# Reading a minibinder interface on an archaeal PadR-like protein

An arginine sits in a loop of the target, right beside a second arginine. Its side chain offers a binder several kinds of grip: a positive charge, hydrogen-bond donors and a long hydrocarbon stem. The target is an archaeal transcriptional regulator of the PadR-like family, and the binder is a helical minibinder of 88 residues.

Target sequence: MYDLTGFQRDLLYVVAGLDDPHGLAIKDELEDYYEKEIHHGRLYPNLDTLVEKGLIEKSQRDRRTNEYSTTRRGTREIEARTEWEAGDIDHDG

Starting binder: SEREAILRIADAIGLAEEDKEEFYNDFYWLFKEQLNGLIKYMKEILKKYTSDAEEKAKKISAVIDRLLDAGELTIEKMADEFIDVIRQ

Predicted structure:
């Protein structure tokens, strides 16, 4: 988590929140949040960085399409981060 | 090279020089990751340059299917056939 860019962290959250998304599904979801276009040539290298870091895995859905899912490590990292963030927020509430 | 092949496709379409780097990166990654996305991407670009983008997109899809079935799908082989389709 600490070694991810904000864009890479957002990608990880989107993959975790969708059910085995392909790249266009991830792109569409993140564009809704950003309210601006995300180019394919930015999206896919950053997804591959998350794969390399062991936070998501890429598999072949069919001969035309790859899909992504969070790994157990990726899920644990998300949970640890969100607990840390919620602790600060809940402290004041 | 793969870059030269993709840039030859861009030339056949008639893309401006300032658009070619984005086209290269988008095309390259869609080819690797999501072929249906590549077909949609090509159709949307072709709509800006020709009135028969739907027909050409169908031919592009058929090229991909044929090369996949033959186990011969590479950017270089695909580029030669895409250029022929675009120039029709």
């Amino acid at each position: 988590m600490y070694d991810l860019t904000g864009f890479q962290r957002d990608l990880l959250y989107v993959v975790a929140g969708l059910d085995d998304p392909h790249g266009l599904a991830i792109k569409d979801e993140l564009e809704d949040y950003y309210e601006k276009e995300i180019h394919h040539g930015r999206l896919y290298p950053n997804l591959d960085t998350l794969v390399e870091k062991g936070l998501i895995e890429k598999s072949q859905r069919d001969r035309r399409t790859n899909e992504y899912s969070t790994t157990r490590r990726g899920t644990r990292e998300i949970e640890a981060r969100t607990e840390w963030e919620a602790g600060d927020i809940d402290h004041d509430g | 090279s793969e870059r030269e092949a993709i840039l030859r496709i861009a030339d056949a379409i008639g893309l401006a020089e300032e658009d070619k780097e984005e086209f290269y990166n988008d095309f390259y990654w869609l080819f690797k990751e999501q072929l249906n996305g590549l077909i949609k991407y090509m159709k949307e670009i072709l709509k800006k340059y020709t009135s028969d983008a739907e027909e050409k997109a169908k031919k592009i899809s058929a090229v991909i299917d044929r090369l996949l079935d033959a186990g011969e799908l590479t950017i270089e082989k695909m580029a030669d056939e895409f250029i022929d389709v675009i120039r029709q």

Each variant is built on the best design so far and compared with it. Every structure, gain and loss described here is a computational estimate rather than a measurement.

## 1. E33R/Q34R

Binder E33, in helix 2, forms a salt bridge with target K58, rests against Y44 and hydrogen-bonds to N66 and Y68. Binder Q34, in the following loop, hydrogen-bonds to target H22 and lies against L24 and T65. With both changed to arginine, the variant is predicted to be a far weaker binder.

No reliable pose emerges. Reversing the charge beside target K58 is a plausible cause, but the changes cannot be separated here.

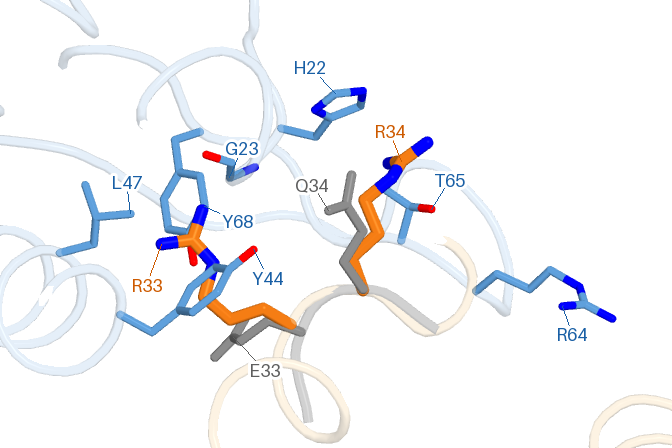
E33R/Q34R overlaid on the earlier pose, with old side chains gray, new ones orange and target residues, including H22, Y44 and Y68, blue. In every panel, a dashed line is a polar contact in that particular model; the text goes by what most predictions agree on, which may be fewer bonds.

## 2. L30H/I64F

Binder L30, in helix 2, leans on target H40, while I64, in helix 4, only grazes target R64. In silico, the L30H/I64F variant's affinity falls steeply.

Its placement on the target is uncertain. Histidine may spoil a nonpolar contact, or phenylalanine may crowd the binder's own helices.

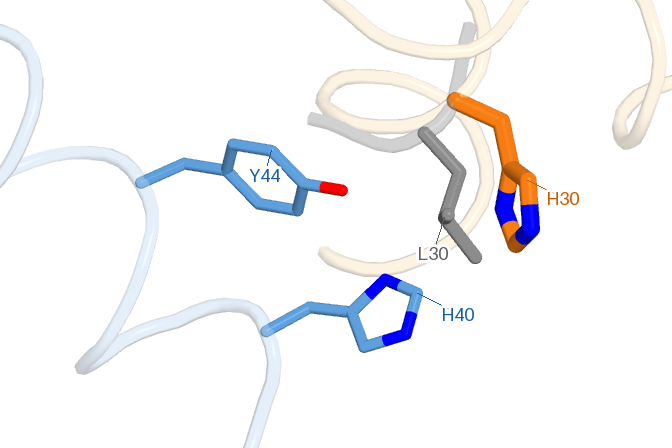
L30H beside target H40 and Y44.

## 3. L68F

In helix 4, binder L68 lies against target R63. With the best design so far as the baseline, L68F lowers predicted affinity.

The ring still meets R63, but elsewhere binder Q34 loses its hydrogen bond to target H22. The extra bulk may shift how the binder sits.

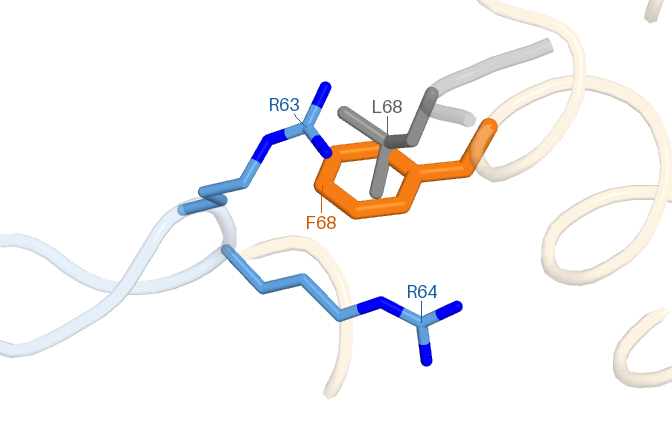
L68F with target R63 and R64.

## 4. L35Q

Binder L35 begins helix 3, nestling against target R64 and sharing a backbone-to-backbone hydrogen bond with it. The L35Q variant is expected to bind less avidly than the best design so far.

Glutamine keeps both interactions, so the contacts do not explain the drop. Leucine may simply be a better match for the arginine's nonpolar stem.

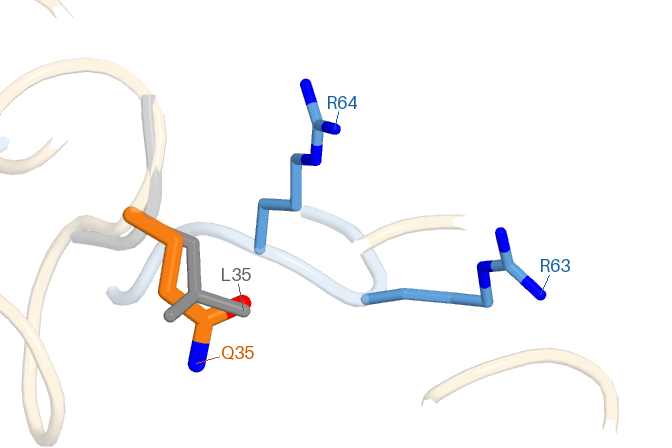
L35Q next to target R63 and R64.

## 5. L35D

Here the same leucine, against target R64, becomes aspartate. This variant is a weaker predicted binder than the best design so far.

Although an acid could in principle pair with arginine, no dependable pose is found. Aspartate is short and costly to strip of water, which may outweigh the attraction.

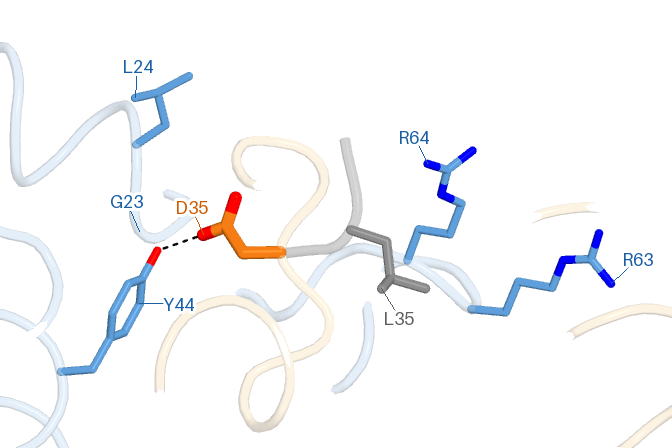
L35D among target L24, Y44, R63 and R64.

## 6. Q34I

Isoleucine replaces binder Q34, the loop residue touching target H22, L24 and T65. Computed affinity declines sharply relative to the best design so far.

The bound arrangement is unresolved. Isoleucine branches close to the backbone and its side chain cannot hydrogen-bond, so both shape and polarity may matter.

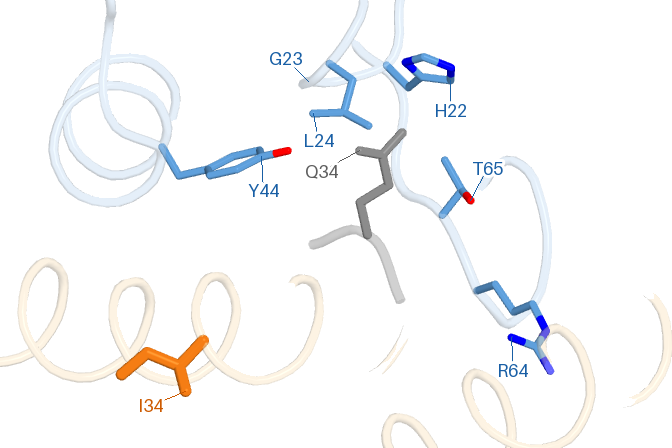
Q34I overlaid on the earlier pose, near target H22, L24 and T65.

## 7. E22H/Q34F

Binder E22, in helix 2, touches and hydrogen-bonds to target H39, while binder Q34 sits among target H22, L24 and T65. Together, E22H and Q34F greatly lower predicted affinity.

There is no trustworthy pose to inspect. Losing the glutamine would fit the Q34I result, though the histidine may contribute.

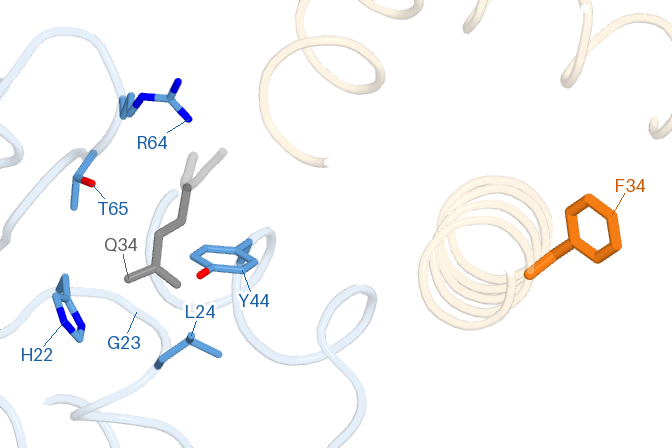
Q34F overlaid on the earlier pose, near target H22, L24 and T65.

## 8. E22K

This change reverses the charge of binder E22, the partner of target H39. The variant is expected to bind less avidly than the best design so far.

Lysine stays against H39 and gains a salt bridge to target E37, but the H39 hydrogen bond disappears. Binder W29 also loses its packing with target D48, as does binder E33 with target K58. The new charge pair apparently cannot repay those losses.

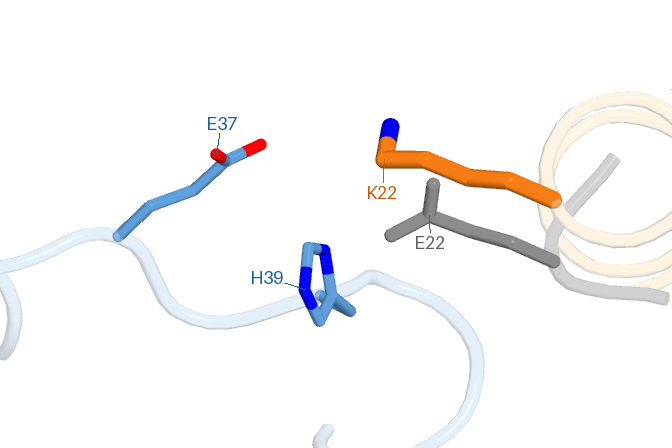
E22K with target E37 and H39.

## 9. E33I

Isoleucine replaces binder E33 amid target Y44, K58, N66 and Y68, removing a negative charge that also lies near target D48. The variant is predicted to be a much weaker binder.

No convincing pose results. Any relief from repulsion by D48 is probably small beside the loss of glutamate's salt bridge and side-chain hydrogen bonds.

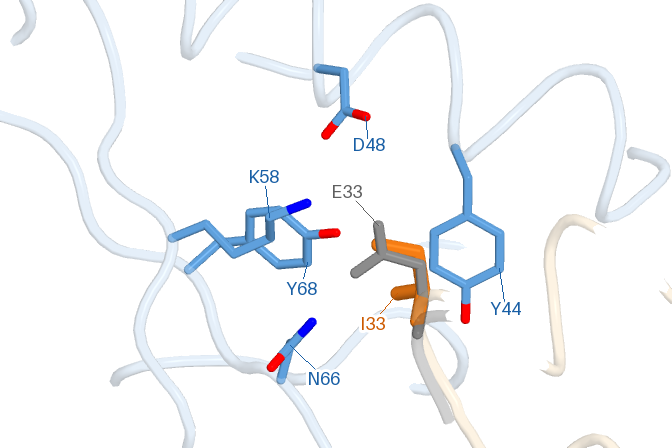
E33I overlaid on the earlier pose, with target Y44, D48, K58, N66 and Y68.

## 10. E22Q/N25L

Both changes fall in helix 2, where binder E22 hydrogen-bonds to target H39 and binder N25 brushes target G41. In silico, affinity improves, and E22Q/N25L is carried forward.

Binder Q22 rests against H39 without the hydrogen bond, L25 still only brushes G41, and Q34 loses its bond to target H22. These contacts do not explain the gain. Leucine favors helices more than asparagine does and may steady this one, but neither change is tested alone.

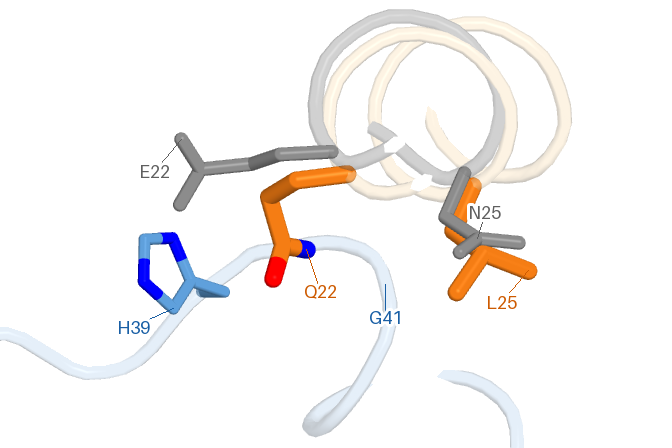
E22Q/N25L alongside target H39 and G41.

## 11. I39V

Binder I39, in helix 3, makes only glancing contact with target R64. Trimming it to valine raises predicted affinity over the best design so far, and the change is kept.

Valine is just as peripheral, but other contacts appear. Binder N36 now lies against target R64, binder S61 forms a backbone hydrogen bond with that arginine, and binder D65 adds a salt bridge to target R63. The smaller side chain may let helices 3 and 4 settle around the target loop.

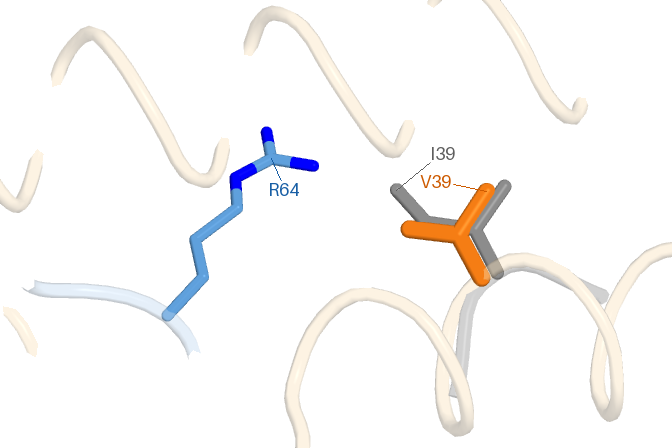
I39V near target R64.

## 12. Y41T/D69E

Binder Y41, in helix 3, presses on target H40, and binder D69, in helix 4, forms a salt bridge with target R63. The Y41T/D69E variant is expected to bind far less avidly than the best design so far.

Glutamate preserves the salt bridge, whereas threonine hardly reaches H40. Binder W29 and E33 lose packing with target D48 and K58 respectively, and binder Q34 loses a hydrogen bond to target T65. The missing ring is the likelier cause, although D69E cannot be cleared.

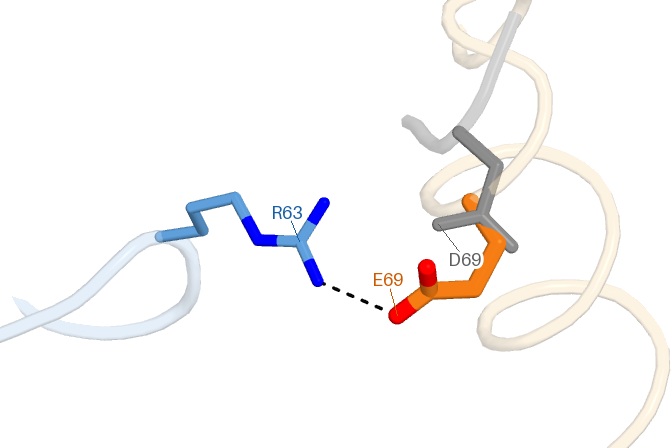
D69E facing target R63.

## 13. W29Q

In helix 2, binder W29 spreads across target Y44, P45 and D48. With glutamine there, the variant is a much weaker predicted binder.

Glutamine touches target G41, Y44 and P45 but gives up D48, and binder E33 no longer packs against target K58. A small, flexible amide probably cannot cover this helical surface as tryptophan's broad rings do.

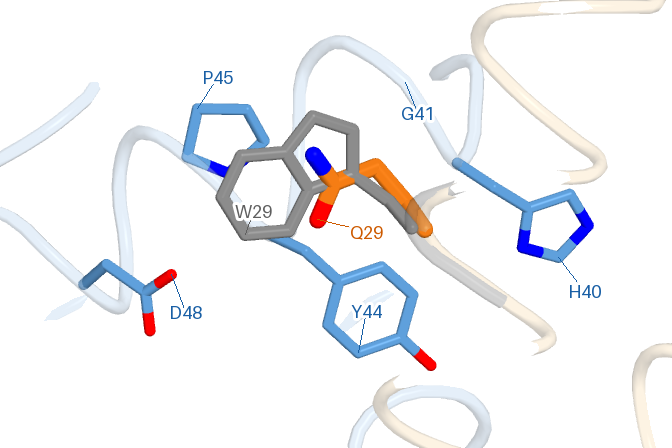
W29Q with target G41, Y44, P45 and D48.

## 14. L68S

Serine replaces binder L68, which lies along target R63. Computed affinity declines relative to the best design so far.

Serine scarcely reaches the arginine. Since phenylalanine also fares worse, the position seems to prefer a medium-sized aliphatic side chain.

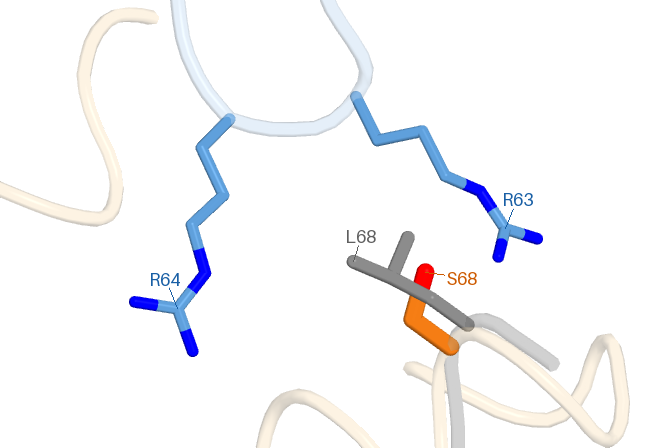
L68S beside target R63 and R64.

## 15. K40L

Binder K40, in helix 3, has no consistent contact with the target. Changing it to leucine raises predicted affinity, making this the best design so far.

The new leucine lightly touches target L24. A nonpolar neighbor may suit L24 better than a charged one, though so faint a contact may not be the whole explanation.

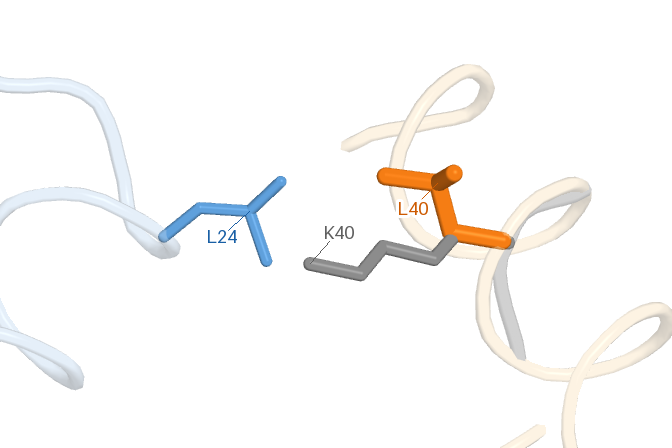
K40L near target L24.

## 16. L35H

Histidine replaces binder L35, whose side chain and backbone both meet target R64. The variant is expected to bind much less avidly than the best design so far.

The R64 contacts persist, but neighboring binder Q34 loses its hydrogen bond to target T65. A rigid, polar ring may disturb the loop, and it fits the pattern of polar replacements faring worse than leucine.

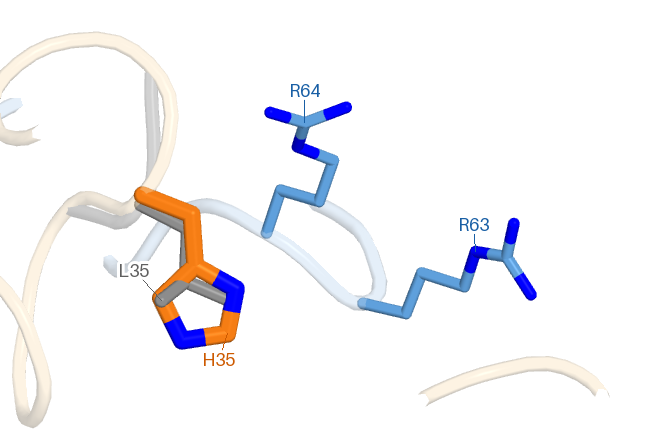
L35H with target R63 and R64.

## 17. E33V

Valine takes the place of binder E33, the partner of target Y44, K58, N66 and Y68. The variant is predicted to be a far weaker binder than the best design so far.

It cannot be placed reliably. Like isoleucine, valine lacks glutamate's reach and charge and is less at home in a helix, any of which could contribute.

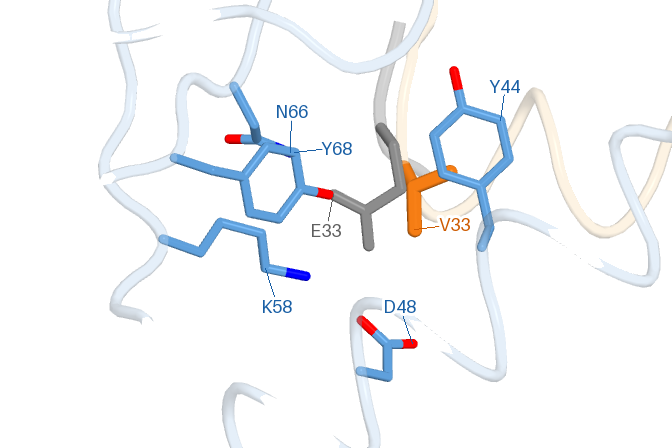
E33V overlaid on the earlier pose, with target Y44, K58, N66 and Y68.

## The resulting design

The best design overall is variant 15, carrying E22Q/N25L/I39V/K40L. Its interface is modelled with confidence, and it is predicted to bind far better than the start.

Final sequence: SEREAILRIADAIGLAEEDKEQFYLDFYWLFKEQLNGLVLYMKEILKKYTSDAEEKAKKISAVIDRLLDAGELTIEKMADEFIDVIRQ

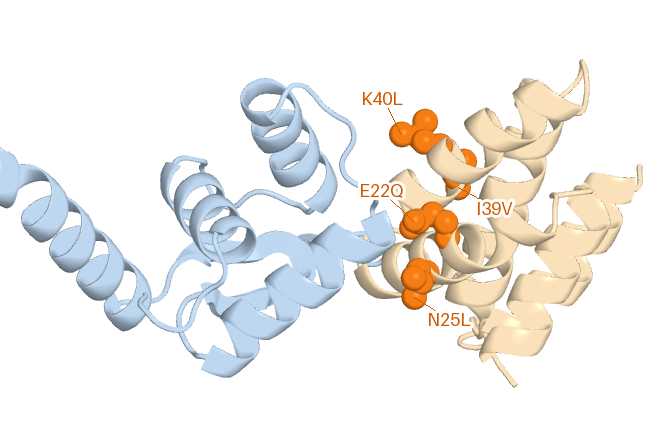
The whole final complex, with the target pale blue, the binder pale orange and the side chains of E22Q/N25L/I39V/K40L as orange spheres.

## What this target wants

The predictions favor an interface centered on the end of binder helix 2 and the turn into helix 3. Position 29 suits a broad aromatic side chain over target Y44 and P45. Position 33 suits glutamate, reaching target K58, N66 and Y68. Glutamine is preferred at 34, beside target L24 and T65, and leucine at 35, against target R64.

Around that center, the favored design meets target R63 and R64 with both charge and nonpolar surface, through binder D65, D69 and L68. Binder D26, L30 and Y41 surround target H40, though none is tested alone. The predicted gains come from the margins: valine at 39, leucine at 40, and glutamine at 22 paired with leucine at 25.

The predictions argue against branched hydrophobic residues at binder positions 33 and 34, polar ones at 35, a small amide at 29, lysine at 22, and either a ring or a very short side chain at 68. They favor keeping the central contacts intact and adjusting the residues around them.